Engineer: The target is holo-[acyl-carrier-protein] synthase from Bacillaceae.

Target sequence: MIIGIGIDLVEIPRIKGIIENKGSHFLQKVFTQKELAGAPLNPQRKIEYLAGRFAGKEAVAKAFGTGIGKQLNWKDIEISSLDSGKPIVVIKSTEVEKENLTIHISISHTKTIAIAKVIIEQI

Starting nanobody, numbered sequentially along its chain: QVQLQESGGGLVQPGGSLTLSCAASGYTFSDGEVGWFRQAPGKENEGVAAIFIDGRLTTYADSVKGRFTISRDNAKDTVYLRMNSLKPEDTAIYYCASSLDEGFLFGGNFYWGQGTQVTVSS

Structure prediction before any mutation:
């Protein structure tokens, strides 16, 4: 049974601009160390990766209905990859119900836009 | 004038080791990211390794994991790439890159060094 849906679209130049102005502080506030270590080394692919994860975290928070905040903050949502490259969501917060839930995510991008869609399914 | 200068390249036999250095002049490495890239003849530029500002986060290409180590000497403001178990396919010009403004290697505004040649040949 689907109990939550979230979608988020972000302009990649906006994310690039934030990083250019706030530097490593923004990166360390929003992304886990695992997410940063998983980023591609190629500069263009790296910004696409980060923008996609940013949109993904927003979409997850929307799907839970909490938004980004005390219950579910940036680092409480970790978007890892399977060996195939498929993104998966790990929820690290104890403030939201996650028992018997399956979280589906898909991320896509162009050169200028990243989009993420999240579906929460109750088993 | 900001310049990055790579050194330590050369000719080495398969299985050998080299250590590359990247030093900045006219600039001190800030709290940003520094990376090593390489370009083999007829191939596209590829990322090899990167080190984040606090030295605690390092990233490697799959092809070099376990053989290459990136490190930073804060006292000398120098970044190193130690390359062990070198293979003929590691032959390339190796470039250092650093970002001045956002401290992260993307977005087009970063400096490249002139490159240092590494040749692995039997």
């Amino acid at each position: 049974m689907i109990i939550g849906i979230g979608i988020d679209l972000v302009e990649i130049p906006r994310i690039k601009g934030i990083i250019e102005n706030k530097g490593s502080h923004f990166l360390q506030k929003v992304f886990t160390q695992k997410e940063l270590a998983g980023a591609p080394l190629n500069p263009q692919r790296k910004i696409e990766y980060l923008a996609g994860r940013f949109a993904g975290k927003e979409a997850v928070a929307k799907a839970f209905g909490t938004g980004i905040g005390k219950q579910l903050n940036w680092k409480d949502i970790e978007i890892s990859s399977l060996d195939s490259g498929k993104p998966i969501v790990v929820i690290k917060s104890t403030e939201v119900e996650k028992e018997n839930l399956t979280i589906h995510i898909s991320i896509s991008h162009t050169k200028t836009i990243a989009i993420a869609k999240v579906i929460i399914e109750q088993i | 004038q900001v310049q990055l200068q790579e050194s330590g390249g050369g000719l080495v036999q398969p299985g050998g080791s080299l250590t590359l250095s990247c030093a900045a002049s006219g600039y001190t490495f800030s709290d940003g990211e520094v990376g090593w890239f390489r370009q083999a003849p007829g191939k596209e530029n590829e990322g090899v390794a990167a080190i984040f500002i606090d030295g605690r986060l390092t990233t490697y290409a799959d092809s070099v994991k376990g053989r290459f180590t990136i490190s930073r000497d804060n006292a000398k403001d120098t970044v190193y790439l130690r390359m062990n178990s070198l293979k003929p396919e590691d032959t390339a010009i190796y470039y250092c890159a650093s970002s001045l403004d956002e401290g992260f290697l993307f977005g087009g505004n970063f400096y490249w060094g002139q490159g240092t040649q590494v040749t692995v040949s039997s």

Analyst: All structures and binding outcomes here are computed predictions, with no experiment behind them.

Engineer: Is predicted binding increased, decreased or unchanged by T59L in the binder?

Analyst: Decreased, so the starting design remains the running best. T59, in CDR2, rests against target L41, and with leucine there the binder has no reliable placement. Leucine might seem a natural partner for L41, but its extra bulk or missing hydroxyl may not suit this spot.

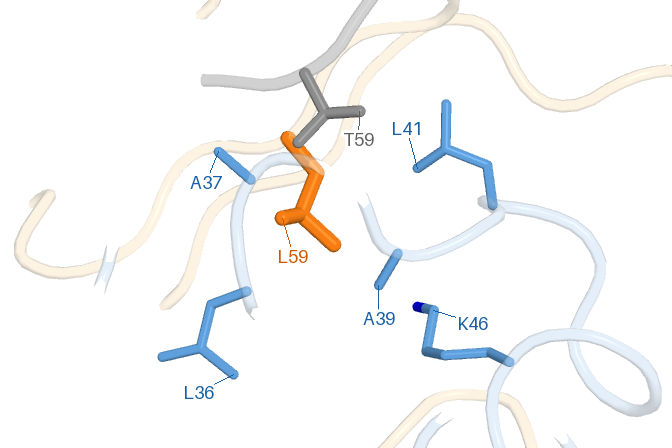
T59L near target A37 and L41, with the old side chain gray, the new one orange and target residues blue. Dashes in these pictures mark polar contacts in a single prediction; a bond that most other predictions lack is treated as absent in the text.

Engineer: Up, down or flat: where does F52L/L57S/F104W/G107I send predicted binding?

Analyst: Down, with no dependable pose. Binder F52 and F104 originally lie against target L27, F104 also reaches target K46 and L50, and binder L57 covers target L36 and A37. Shrinking two side chains while enlarging two others may spoil the fit to this largely nonpolar patch, but no single mutation can be blamed.

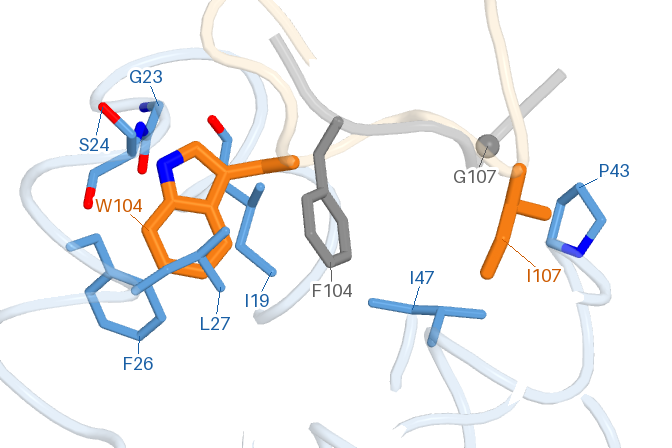
F104W and G107I laid onto the earlier pose, near target I19, L27 and P43.

Engineer: Does E102N/F104L/G107L/F110D make the association less stable?

Analyst: No, it is predicted to become more stable, and this candidate is the new running best. All four mutations are in CDR3. Binder L107 gains a hydrophobic contact with target I19, where glycine only grazed target K16 and E20. Binder L104 keeps target L27 and K46 but loses L50, while binder N102 and D110 make little or no contact. Elsewhere, binder F52 picks up target L36, binder T59 hydrogen-bonds to the backbone of target A37, and binder F106 leaves target K16, I19 and I47. The new contacts may outweigh the losses, though the credit belongs to the set.

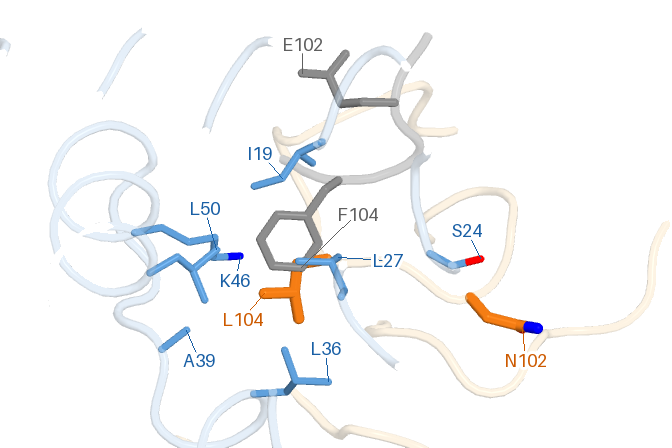
F104L and E102N near target S24, L27, K46 and L50.

Engineer: Does adding G32H/G55E/L100N/L104I impair binding?

Analyst: No, predicted binding improves greatly, and these mutations carry forward. Binder positions 32, 55 and 100 have no lasting target contact before or after, while I104 keeps target L27 and trades K46 for G23. The pose shifts: binder N102 gains a backbone hydrogen bond to target Q28 and a hydrogen bond to Q33, and binder F52 reaches target A37. The salt bridge from binder E33 to target K46 goes, as does the contact of binder F106 with target P43. The new seating may explain the gain, but which mutation causes it is unresolved.

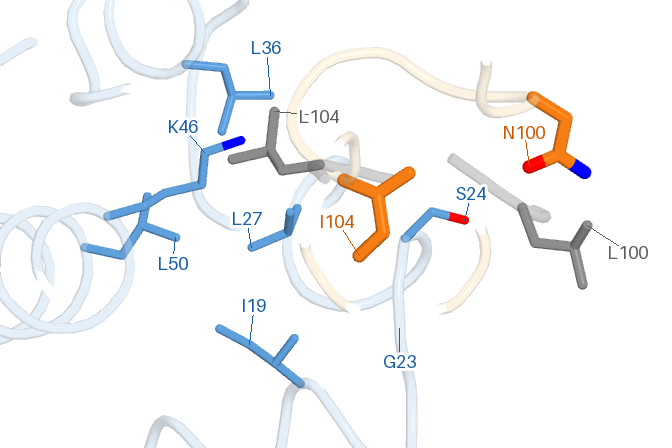
L104I and L100N with target G23, S24, L27 and K46.

Engineer: If the binder carried F52G, would binding get stronger?

Analyst: No, it is expected to weaken sharply. The F52 ring in CDR2 covers target L36 and A37, and without it no convincing complex emerges. Glycine probably leaves that hydrophobic surface uncovered and may also loosen the loop.

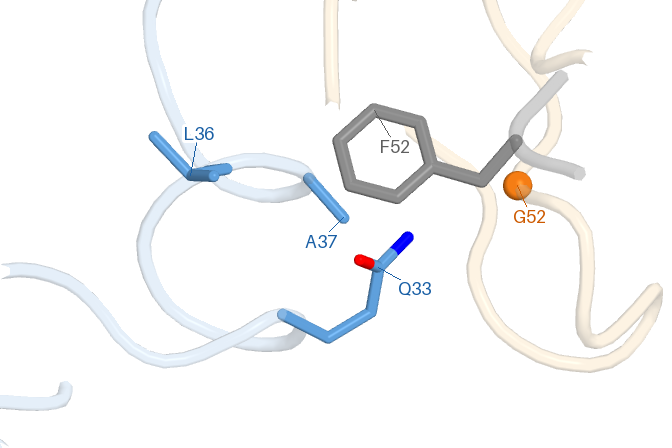
F52G beside target Q33, L36 and A37.

Engineer: How would you classify the effect of N102L/I104A/F106L/L107V?

Analyst: Predicted binding is greatly decreased, and the placement becomes uncertain. Leucine has no polar side chain to replace binder N102 against target Q33. The other three mutations trim side chains that meet the target: 104 at G23 and L27, 106 at L41, and 107 at I19, P43 and K46. Lost hydrogen bonding and lost packing could both contribute.

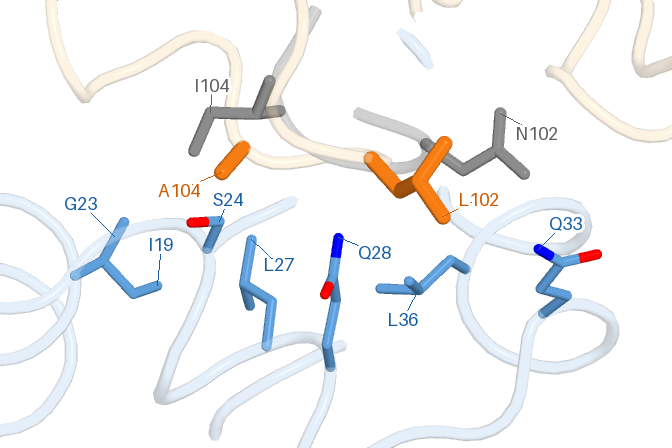
N102L and I104A near target G23, L27, Q28 and Q33.

Engineer: Is binding up, down or flat with I104T alone?

Analyst: Far down, by prediction. Isoleucine contacts target G23 and L27, whereas threonine keeps L27 and hydrogen-bonds to target K46. However, binder N102 loses its bonds to target Q28 and Q33, and binder G103 loses its backbone bond to K46. One new polar contact seems to come at the expense of the surrounding network.

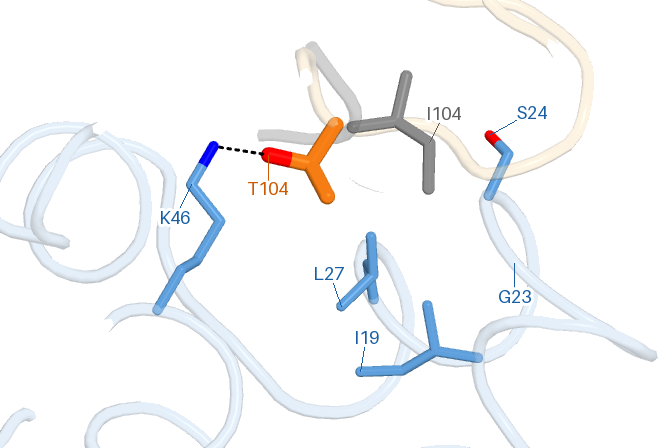
I104T among target G23, L27 and K46.

Engineer: Does L107K make the association less stable?

Analyst: Yes, the modelled association is much less stable, with no trustworthy pose. Binder L107 nestles against target I19, P43 and K46. Lysine would bring a positive charge to nonpolar surface beside another lysine, a plausible reason for the loss.

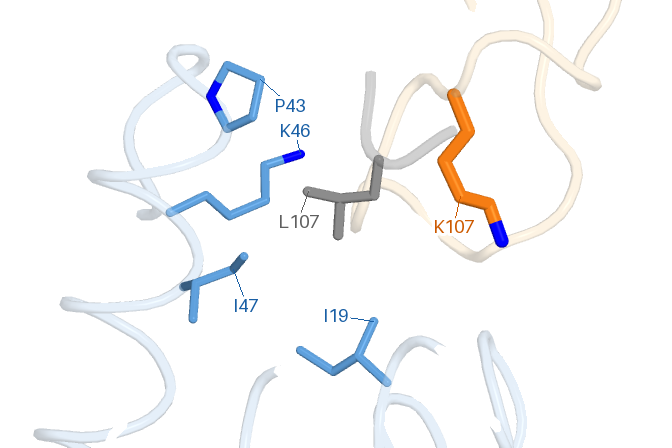
L107K laid onto the earlier pose, near target I19, P43, K46 and I47.

Engineer: Does N102E impair binding?

Analyst: Yes, predicted binding is badly impaired. Glutamate retains the bonds to target Q28 and Q33, but neighboring binder G103 loses its backbone bond to target K46. The added charge or length may disturb the loop, although the contacts only partly explain so large a drop.

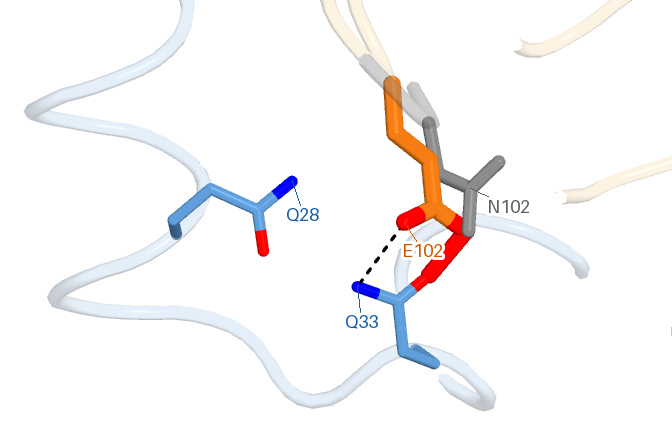
N102E with target Q28 and Q33.

Engineer: Would F52Y/T59S/G103A/L105F give stronger binding?

Analyst: No, computed binding is far weaker, and the binder finds no clear position. In the running best, G103 and L105 both make backbone hydrogen bonds to target K46, while binder F52 and T59 hold the target stretch from L36 to L41. Even modest substitutions might upset such close fits, but their separate effects are unknown.

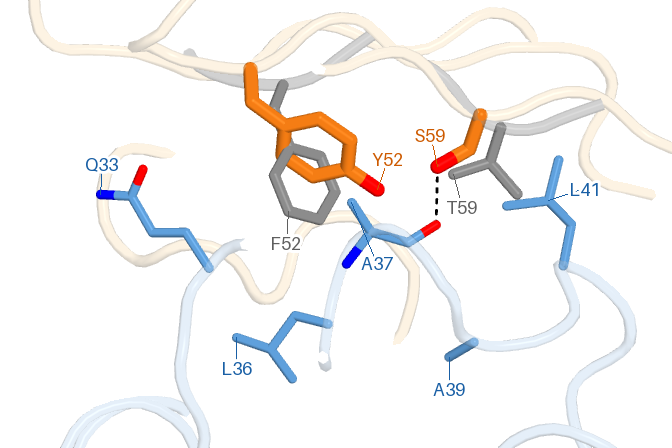
T59S and F52Y near target L36, A37 and L41.

Engineer: Is binding increased, decreased or unchanged with V34M/F52G/I53T/G103L?

Analyst: Greatly decreased in the prediction, with no credible pose. Binder V34 and I53 have no persistent target contact, and G103L alters a residue bonded to target K46. The set also includes F52G, which is very damaging alone, so it says little about the other three.

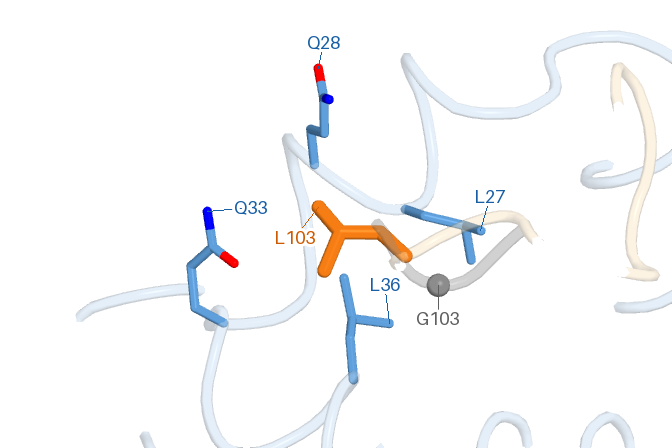
G103L near target L27, Q28, Q33 and L36.

Engineer: Up, down or flat for L57V/T59Y/D101R/L107I?

Analyst: Predicted binding goes far down, and the new contacts cannot be assigned reliably. All four original residues touch the target: 57 at Q33 and A37, 59 at A37 and L41, 101 through a hydrogen bond to S24, and 107 at I19, P43 and K46. The much larger tyrosine and arginine may crowd the interface.

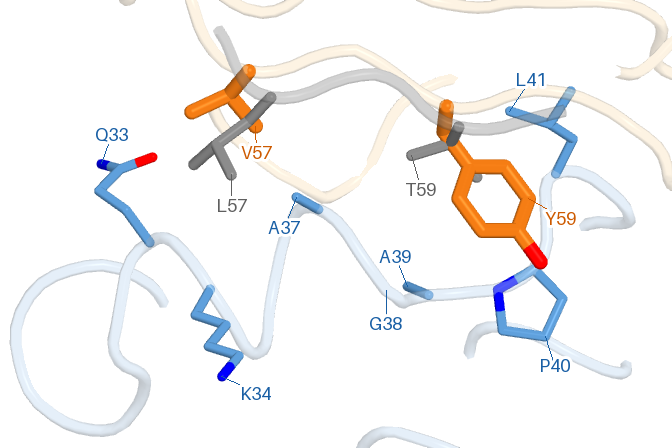
T59Y and L57V near target Q33, A37 and L41.

Engineer: Does I53T by itself make the association less stable?

Analyst: No, it is predicted to be more stable, and I53T joins the running best. Neither residue at this CDR2 position makes steady contact with the target, so the contacts do not explain the gain. An indirect effect on the loop carrying binder F52 is possible. The earlier candidate that combined I53T with F52G shows how a losing set can conceal a useful mutation.

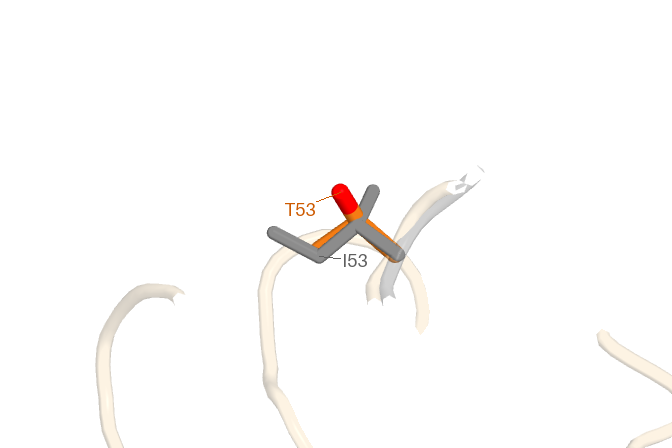
I53T, with no target residue close enough to be drawn.

Engineer: Does L57Y/T58W/D101N/I104V impair binding?

Analyst: No, predicted binding stays about the same, and the running best is unchanged. Binder Y57 keeps target Q33 and A37 and adds K34, while binder W58, like threonine, only brushes A37. Binder N101 keeps target S24 but loses Q28. Binder I104 lies against S24 in the running best, and valine touches both S24 and target L27. Binder F52 also gains Q33. These positions seem to tolerate some change together, but extra contacts bring no clear benefit.

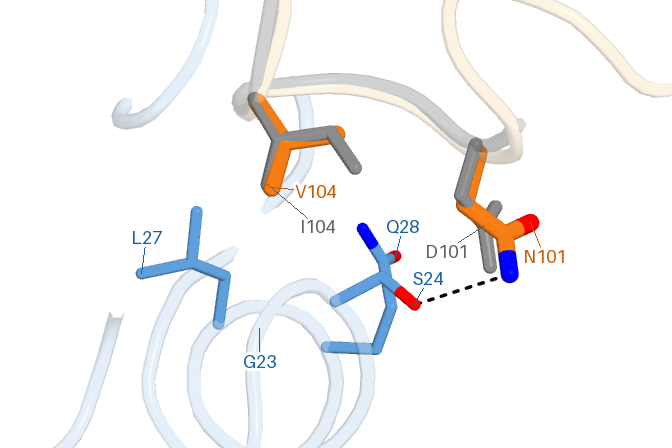
I104V and D101N near target S24, L27 and Q28.

Engineer: If the binder carried T59D/D101H/N102Q/G103M, would it bind more strongly?

Analyst: No, it is predicted to bind much more weakly, without a settled pose. Binder D101 rests on target S24 and Q28, and the other three positions supply hydrogen bonds to the target: 59 to A37, 102 to Q28 and Q33, and 103 to K46. Changing charge and size across that network probably disrupts it.

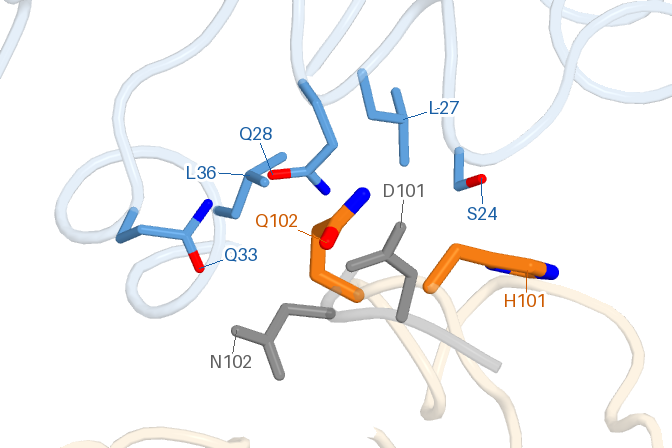
N102Q and D101H laid onto the earlier pose, near target S24, Q28 and Q33.

Engineer: How do you classify binding with N100G/G103A/F106Y/L107F?

Analyst: As greatly decreased in the model, with a shifted pose. Binder position 100 loses its faint touch on target S24, 103 its backbone bond to target K46, and 102 its backbone bond to target Q28. Binder 106 moves from target L41 to K46, and binder 107 from target P43 and K46 to I19 and I47. The larger rings find partners, but these apparently do not make up for the lost bonds.

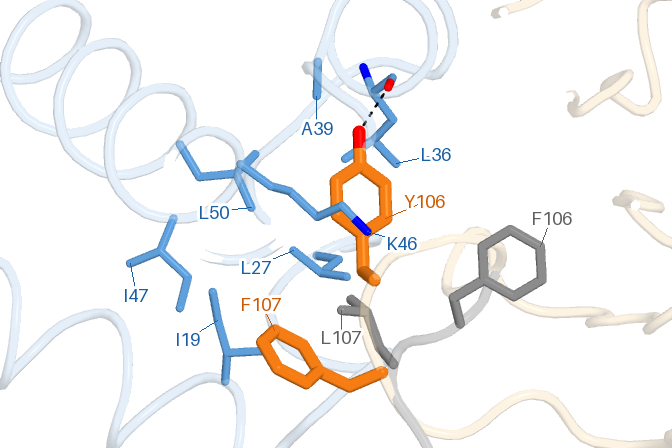
F106Y and L107F near target I19, K46 and I47, with the old binder laid onto the new pose.

Engineer: Does A50S/F52Y/T59V/F106L move binding up, down or not at all?

Analyst: Steeply down, as computed. Binder V59 touches target A37 and L41 but lacks threonine's hydrogen-bonding hydroxyl. Binder Y52 only skims target L36 and K46, and binder 106 leaves target L41 for I47. The pose shifts, and binder N102 exchanges its bonds to target Q28 and Q33 for a backbone bond to S24. The salt bridge between binder E33 and target K46 returns without rescuing the candidate.

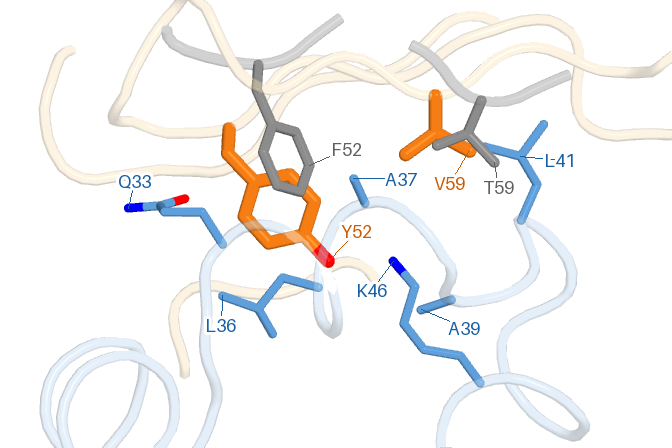
T59V and F52Y near target L36, A37, L41 and K46.

Engineer: Does N100D make the association less stable?

Analyst: Yes, it is predicted to be far less stable. Binder N100 hardly reaches target S24, and aspartate makes no lasting contact, yet the pose shifts. Binder L57 loses target A37, binder D101 loses S24, and binder N102 loses its backbone bond to target Q28, although binder F106 and L107 gain target P43 and I19, respectively. A second negative charge beside D101 may reshape CDR3.

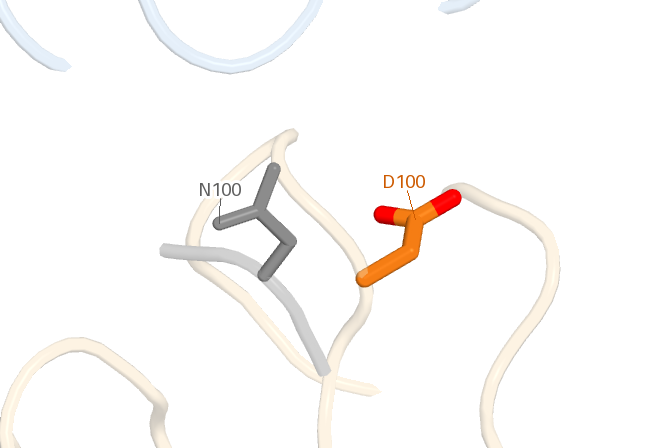
N100D with the old binder laid onto the new pose and no target residue close enough to be drawn.

Engineer: Which design is best overall?

Analyst: The candidate that adds I53T. Relative to the start it carries G32H/I53T/G55E/L100N/E102N/F104I/G107L/F110D, and it has far better predicted binding and a confidently modelled interface.

Final sequence: QVQLQESGGGLVQPGGSLTLSCAASGYTFSDHEVGWFRQAPGKENEGVAAIFTDERLTTYADSVKGRFTISRDNAKDTVYLRMNSLKPEDTAIYYCASSNDNGILFLGNDYWGQGTQVTVSS

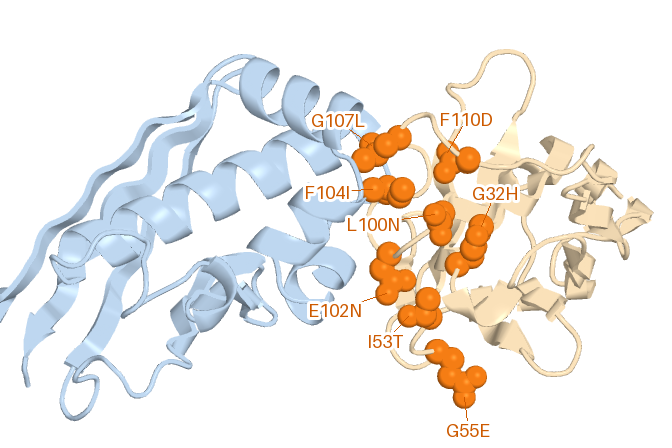
The whole final complex, with the target pale blue, the binder pale orange and side chains that differ from the start as orange spheres.

Engineer: What does this target want from a binder?

Analyst: The predictions favor hydrophobic packing around a well-placed set of hydrogen bonds. In CDR2, that means phenylalanine at 52 over target L36 and A37, a sizable side chain such as leucine at 57 against target Q33 and A37, and threonine at 59 to bond with the A37 backbone while touching target L41.

In CDR3, they favor neutral asparagine at 102 for target Q28 and Q33, with the backbones of binder G103 and L105 engaging target K46 and binder D101 resting on target S24 and Q28. Nonpolar side chains complete the fit: isoleucine at 104 near target S24, phenylalanine at 106 on target L41, and leucine at 107 on target P43 and K46. Binder T53 and N100 matter despite little or no direct contact.

The predictions argue against removing the binder's ring at 52, putting leucine at 59 or threonine at 104, and adding negative charge at 100 or 102 or positive charge at 107. Every candidate replacing binder G103 also fares poorly, though none isolates it. Keeping the CDR3 hydrogen bonds together appears to matter more than gaining a salt bridge or an extra contact.